# Side-chain substitutions in a minibinder against a SnoaL-like protein

The target was a SnoaL-like domain-containing protein from the fungal group Massarineae, possibly one domain of a longer chain.

Target sequence: MEKKESARLRTARAWIDVFTTLDPSPLHAILSPTYQQTYGPNTLASIGIGPYDKAGFIAYVSNLSNRMTSFIVTVDEIIDSESSNAVCAWTNTDARFRKEVTDGETWEYRGQSLLMFWFDGEGRIERCMEVVDSKKTLDELLPLFAKAKVNWEGVGE

Starting minibinder, 93 residues: GKSLLEQIMELAKEMLREDLDEEEAEELAEEFKNKFRSLDRDASILYYQYNNKIDQAEAKGADEDAYEAVFDEAAEKIAEYIKAFIKKRRKKQ

Structure prediction before any mutation:
């Protein structure tokens, strides 16, 4: 008996898989022209994390590759809702930084996210909400992102 | 060719000089950079927010005036944050 994944599920998985290589090329086809990427809980939104439109999100992902080798997203649970035209995924993340940006230290970050995807009438993702562990994100991830960015700017010097 | 952090900090130091002498402005600006280098949560998040806004402006092809406005805002907010160190220190003294 073959269990066939919906186009919604395949598209959501394609979005998730982008973070393995940090190559944003697939996003051009799978994101709606009106795409919005937002972050929660409200603590993240209040400090100006997002929203990103399509071009902004593609640029964001592209810029990650300068500091990271991958930001692997592993799906623990995924729910396809035909009635809501949406997908929800409970995930774990594993941030891997380029050696050039870690100051000779070992930087490890593992996190969790709940991803909600809503689709347009053409089957493209029109909105993603990523709800993160706000304490780990603010205390651990964002400081590493910021320092890695500054260190990367110095690599060509 | 200097890092964006260094560029923002130079402008923030100029803004601090409006209220502080040169030596104090230099000392406090260096303290901020040291907090950032040591992964201090608040300093890191403040820089991240504005670095992110600057990157987004650049990716969307903001004209020079719009780009400079975000850059100036970043420096202003960092200068405001640094001034809060002064108030905390003076309360403890």
């Amino acid at each position: 008996m073959e269990k066939k994944e919906s186009a919604r599920l395949r598209t959501a998985r394609a979005w998730i898989d982008v973070f393995t290589t940090l190559d944003p090329s697939p996003l051009h086809a799978i994101l709606s022209p009106t795409y919005q990427q937002t972050y929660g809980p409200n603590t993240l939104a209040s400090i100006g994390i997002g929203p990103y439109d399509k071009a902004g999100f593609i640029a964001y992902v592209s810029n990650l590759s300068n500091r990271m080798t991958s930001f692997i997203v592993t799906v623990d649970e995924i729910i396809d809702s035909e009635s809501s035209n949406a997908v929800c995924a409970w995930t774990n993340t594993d941030a891997r930084f380029r050696k050039e940006v870690t100051d000779g230290e070992t930087w490890e970050y593992r996190g969790q996210s709940l991803l909600m995807f809503w689709f347009d009438g053409e089957g493209r993702i029109e909105r993603c909400m990523e709800v993160v562990d706000s304490k780990k994100t603010l205390d651990e991830l964002l400081p590493l992102f910021a320092k890695a960015k500054v260190n990367w700017e110095g690599v060509g010097e | 060719g200097k890092s964006l952090l260094e560029q923002i900090m130079e402008l923030a130091k100029e803004m601090l000089r409006e209220d502080l002498d040169e030596e104090e402005a230099e000392e406090l600006a260096e303290e901020f950079k040291n907090k950032f280098r040591s992964l201090d949560r608040d300093a890191s998040i403040l820089y991240y927010q504005y670095n992110n806004k600057i990157d987004q402006a650049e990716a969307k092809g903001a004209d020079e005036d719009a780009y400079e406005a975000v850059f100036d805002e970043a420096a202003e907010k960092i200068a405001e944050y640094i001034k809060a160190f002064i108030k905390k220190r003076r309360k403890k003294q």

The site was mostly helical. One side, target residues L138 to E153, mixed hydrophobic side chains with charged ones such as D139, K147 and K149. The other included target I47, I49, Y52, D53 and G56. The binder met both mainly through its third helix.

All structures and binding outcomes were computed, and none was tested by experiment. Each variant was built on and compared with the baseline, the best design at that point. Substitutions always refer to the binder.

## M9→Y

The predicted effect of M9→Y on affinity was strongly detrimental. Binder M9, in helix 1, had no steady contact with the target, so the contacts did not explain why the variant could not be placed with confidence. The larger ring may have disturbed the binder's own packing.

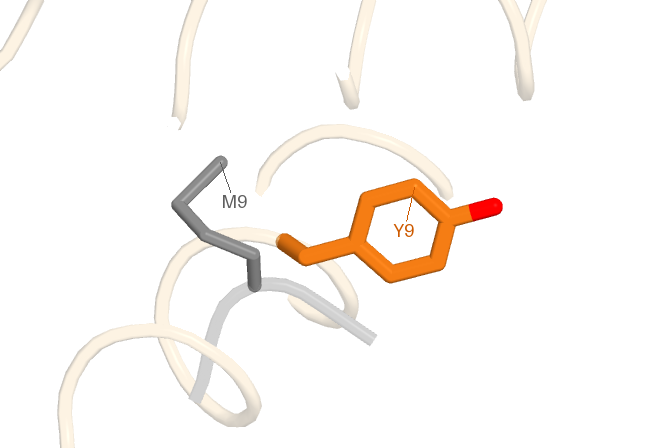
M9→Y overlaid on the earlier pose, with the old side chain gray, the new one orange and no target residues (blue in the close-ups) near enough to draw. Each close-up shows one of several predicted models, with close polar atoms joined by dashes; the discussion ignores those that don't recur across predictions.

## R41→D

The R41→D variant was predicted to bind far less avidly than the baseline. In helix 3, binder R41 had rested against target L138 and D139 and formed a salt bridge with D139. Aspartate would put a negative charge beside that acid, a plausible reason why no reliable complex emerged.

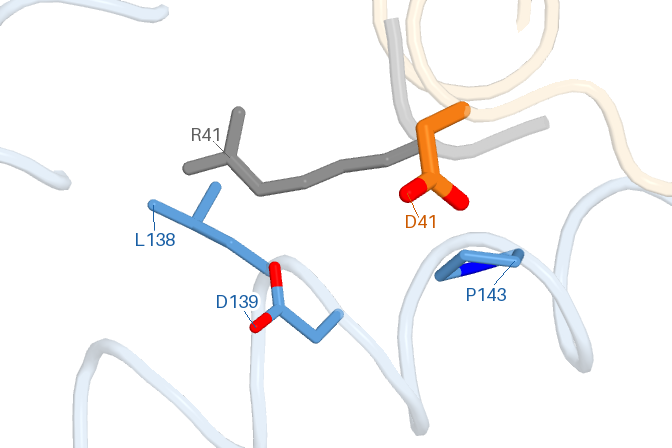
R41→D with target L138, D139 and P143.

## R41→L

Put simply, R41→L was predicted to make the binder stick much less tightly. Leucine might have suited target L138, but it could not replace the salt bridge to D139, and the binding pose was again uncertain. Losing the positive charge thus seemed costly even without repulsion.

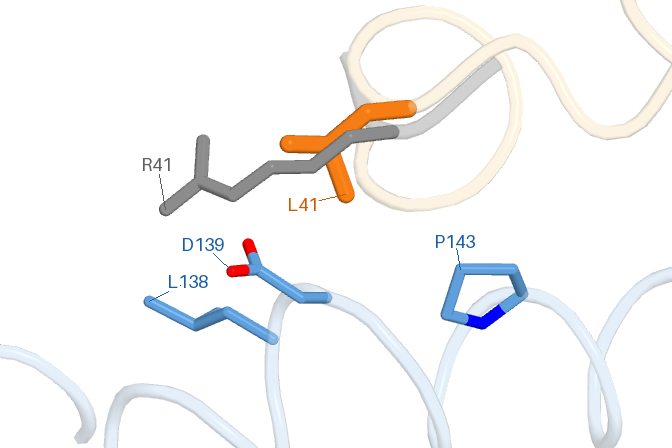
R41→L with target L138, D139 and P143.

## F36→W and Q56→W

The computed effect of F36→W with Q56→W was a large loss of affinity. Binder F36, in helix 2, had lain against target A146, K147 and V150. Binder Q56, in helix 3, had touched target Y52 and G56 and hydrogen-bonded to the G56 backbone. No dependable pose was found, and either bulky indole could have been responsible.

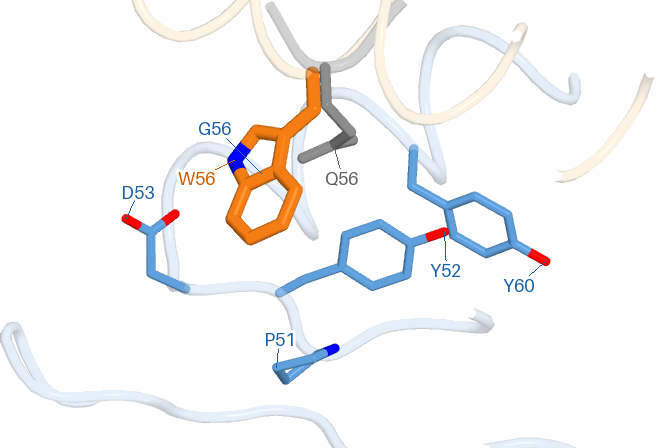
Q56→W with target P51, Y52, D53, G56 and Y60.

## Y48→F and A59→M

The variant carrying Y48→F and A59→M was expected to bind less avidly than the baseline. Both positions lay in helix 3. Binder F48 kept the tyrosine's contacts with target I49, L142 and F145, and binder M59 settled against target A59, which the alanine had only grazed. However, binder N52 lost its packing against target Y52. That may have been the cost, though it could not be assigned to either substitution.

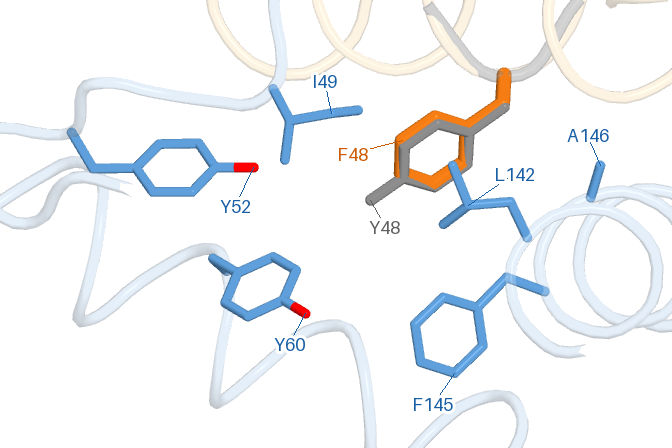
Y48→F with target I49, Y52, Y60, L142, F145 and A146.

## R41→I and Y47→L

Together, R41→I and Y47→L were predicted to loosen binding greatly, and the variant had no trustworthy pose. Isoleucine could not pair with target D139, while leucine removed the helix 3 ring that had touched target V150. Given the earlier results at position 41, the lost charge might have been enough, leaving the effect of L47 unknown.

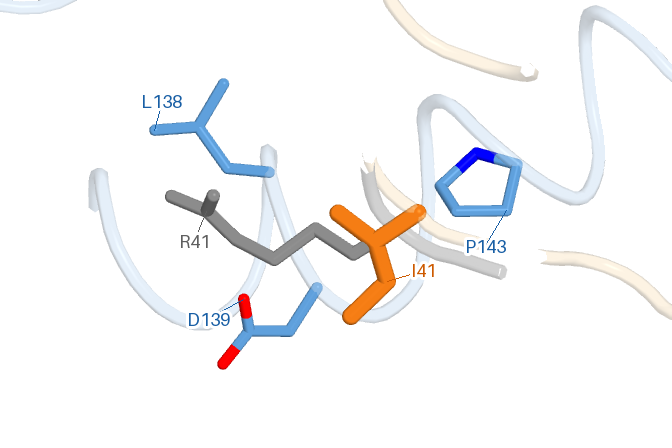
R41→I with target L138, D139 and P143.

## S3→A and S44→E

The modelled effect of S3→A with S44→E on affinity was severely detrimental. Binder S3, in the N-terminal loop, had only brushed target E153, while S44 in helix 3 had sat against target P143. An acid may have been unwelcome near that proline, but with two changes and an unresolved pose the cause remained open.

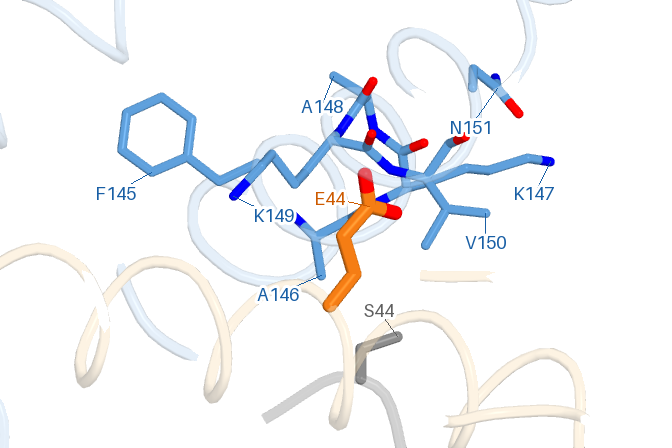
S44→E overlaid on the earlier pose, with target residues F145 through N151.

## R41→W and N52→V

The R41→W, N52→V variant was expected to bind far less avidly than the baseline and could not be positioned reliably. Tryptophan offered no charge for target D139. Valine lacked the amide with which binder N52, in helix 3, had hydrogen-bonded to target Y52. Either loss could have contributed. None of the substitutions up to this point was kept.

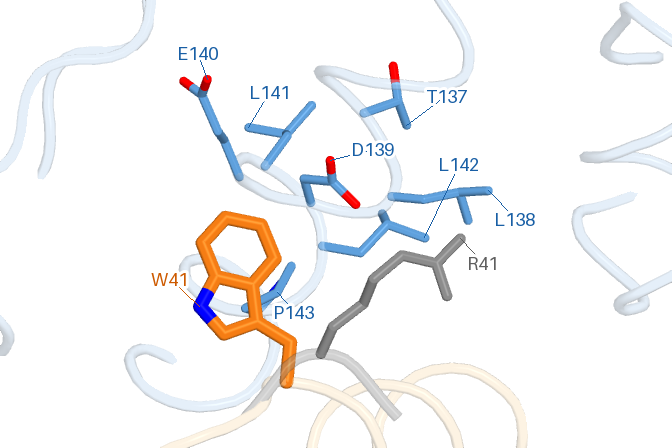
R41→W with target residues T137 through P143.

## K60→H

In short, K60→H was predicted to make the binder stick more tightly. Binder K60, in helix 3, had formed a salt bridge with target D53, whereas histidine both hydrogen-bonded to D53 and packed against it. The compact ring may have fitted this edge of the site better than a flexible lysine. This variant became the baseline.

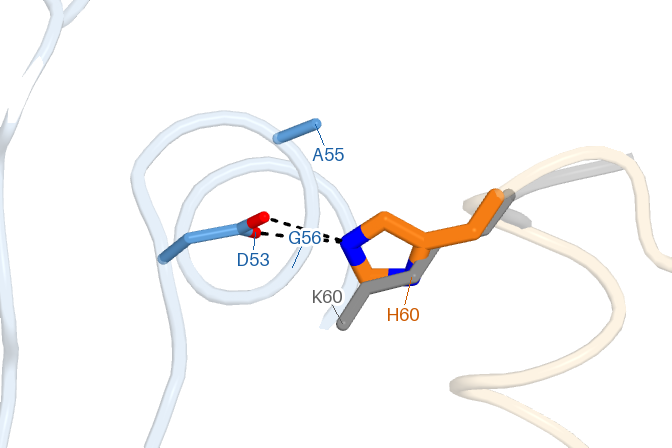
K60→H with target D53, A55 and G56.

## Y47→F and Y48→W

The predicted effect of Y47→F with Y48→W on affinity was beneficial. Where binder Y47 had touched target V150, F47 also reached A146 and K149. Binder W48 kept the contacts with target I49, L142 and F145 but gave up A146. Elsewhere, binder D55 gained a hydrogen bond to target N63, and binder N51 lost one to target K149.

The two rings probably covered this largely nonpolar surface better, although their contributions were not separated. Both were carried forward.

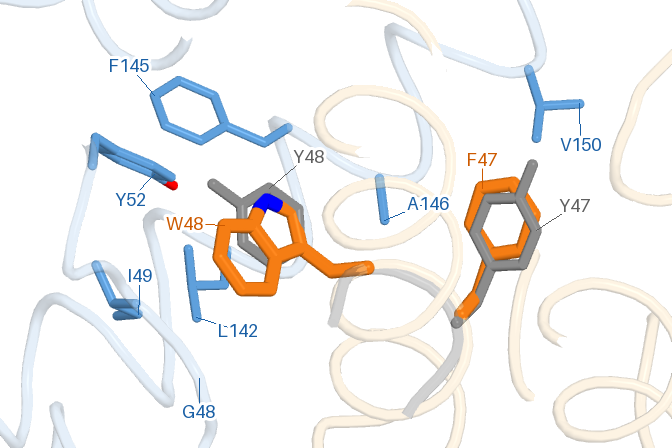
Y47→F and Y48→W with target G48, I49, Y52, L142, F145, A146 and V150.

## F36→W

The variant with F36→W alone was expected to bind much less avidly than the baseline. Phenylalanine had nestled against target A146, K147 and V150, but tryptophan made only glancing contact with V150. The larger ring apparently could not occupy the same space, which may also have affected the earlier double tryptophan variant. F36 was retained.

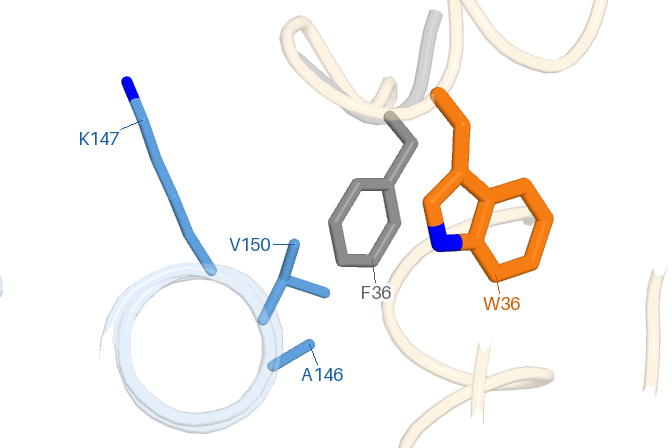
F36→W with target A146, K147 and V150.

## K2→E and Q49→E

Put simply, K2→E with Q49→E was predicted to weaken the binder's hold. The N-terminal loop lost the faint contact between binder K2 and target E157. In helix 3, E49 still touched target I47 but lost the glutamine's hydrogen bond to its backbone, plausibly because a carboxylate cannot donate one. Binder F47 also lost contact with target K149. Neither substitution was tested alone, and both were dropped.

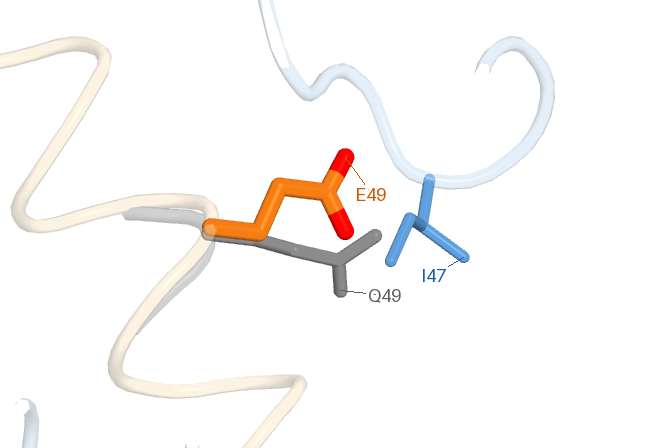
Q49→E with target I47.

## R41→K and S44→Q

The computed effect of R41→K with S44→Q on affinity was beneficial. Binder K41 preserved the salt bridge to target D139 and packed against P143 in place of L138. Binder Q44 kept the serine's contact with target P143 and extended to K147.

The surroundings shifted too. Binder L4 reached target K149, and binder I45 reached target P143. Binder R37 traded a backbone hydrogen bond with target K147 for a salt bridge with D103, while binder L39 left target P143 and K147. Keeping the positive charge while lengthening the neutral side chain at 44 may have allowed a better fit. The pair entered the baseline together, with the credit shared.

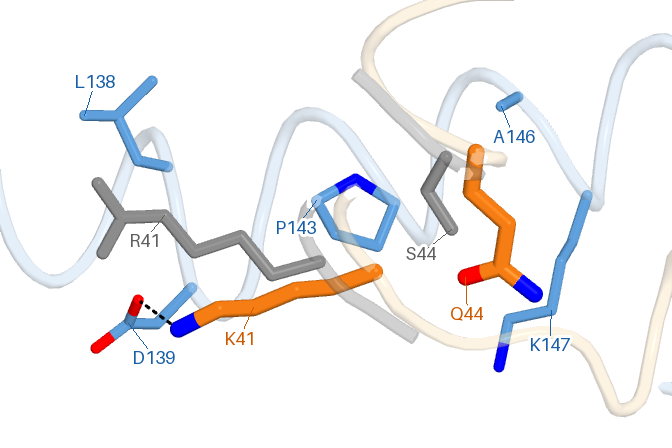
R41→K and S44→Q with target L138, D139, P143, A146 and K147.

## L11→F and K53→R

The L11→F, K53→R variant was predicted to bind less avidly than the baseline. Neither binder position, in helices 1 and 3 respectively, touched the target consistently before or after. The contacts offered no explanation, and the pair was not kept.

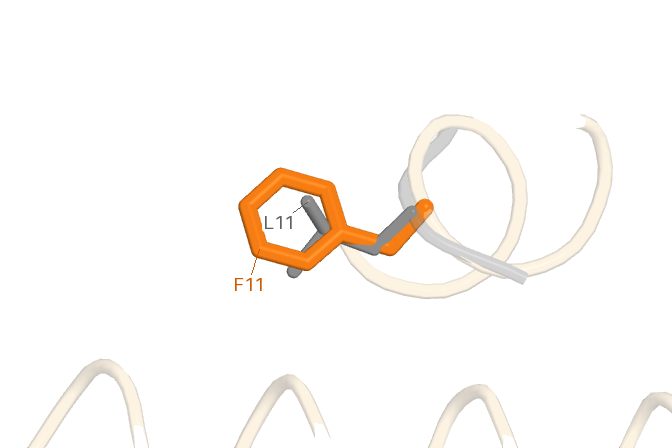
L11→F, with no target residue near enough to draw.

## F36→D and N51→D

Together, F36→D and N51→D were predicted to make the binder stick far less tightly. Binder D36 lost all of the ring's contacts. In helix 3, D51 still lay against target K149 and exchanged a hydrogen bond with R67 for a salt bridge with K149, but it sat near the like-charged target E153. Binder D55 also paired with target K149.

Meanwhile, binder L4, R37 and Q44 lost their links to target K149, D103 and K147, respectively. The new salt bridges apparently could not offset the combined losses, and the baseline stood.

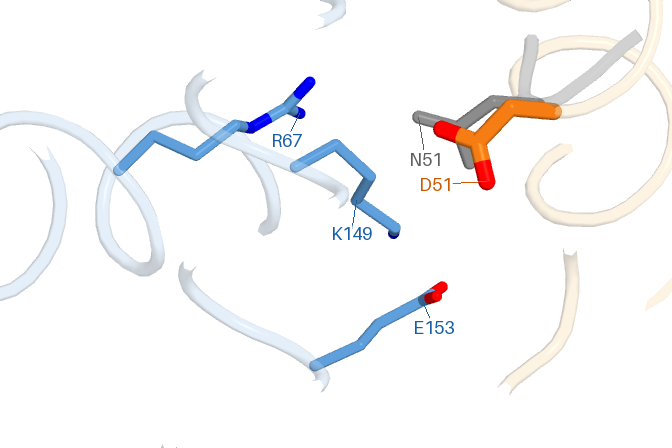
N51→D with target R67, K149 and E153.

## F36→L

The predicted effect of F36→L on affinity was strongly detrimental. Leucine touched target V150 but missed A146 and K147. Binder Q44 moved from target K147 to A146, binder R37 lost its salt bridge to target D103, and binder I45 left target L142. Since both tryptophan and leucine fell short, phenylalanine's size and shape seemed to matter beyond hydrophobicity alone.

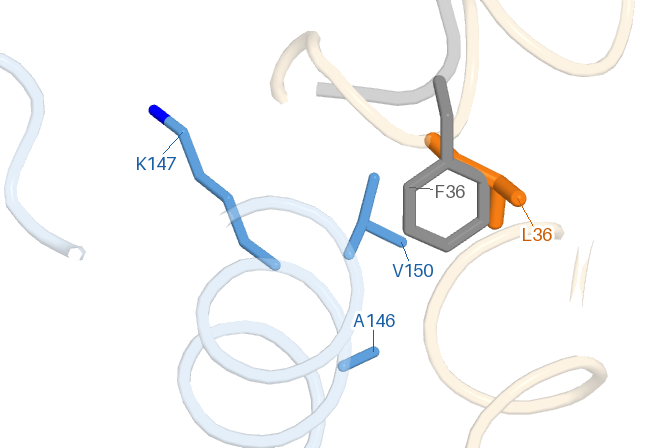
F36→L with target A146, K147 and V150.

## The final design

The best design combined R41→K, S44→Q, Y47→F, Y48→W and K60→H. It was predicted to bind far better than the starting design, with a confidently modelled interface.

Final sequence: GKSLLEQIMELAKEMLREDLDEEEAEELAEEFKNKFRSLDKDAQILFWQYNNKIDQAEAHGADEDAYEAVFDEAAEKIAEYIKAFIKKRRKKQ

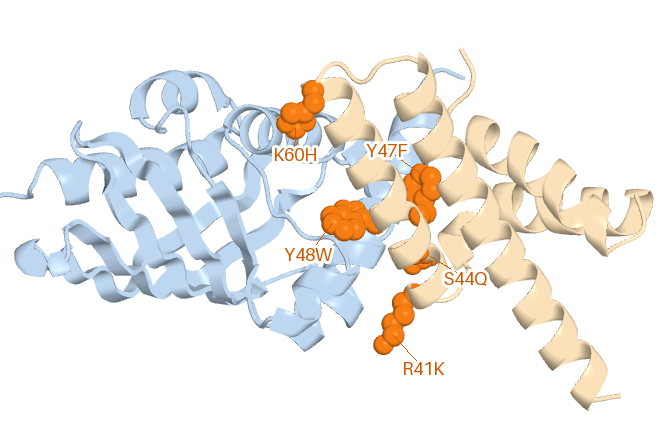
The final complex, with the target pale blue, the binder pale orange and the side chains that differ from the start as orange spheres.

## What the predictions favored

The predictions favored an aromatic center: binder F36 against target A146, K147 and V150, with the F47 and W48 pair spanning target I49, L142, F145, A146 and V150. Binder position 41 called for a positive charge facing target D139, best supplied by lysine alongside Q44. Histidine was preferred to lysine opposite target D53. The binder amides Q49, N51, N52 and Q56 provided hydrogen bonds, though their replacements were tested only in pairs.

The clearest things to avoid were acidic or hydrophobic residues at binder position 41 and departures from phenylalanine at 36. More tentatively, the models argued against acids at 44, 49 and 51, and against added bulk at helix 1 positions that did not reach the target.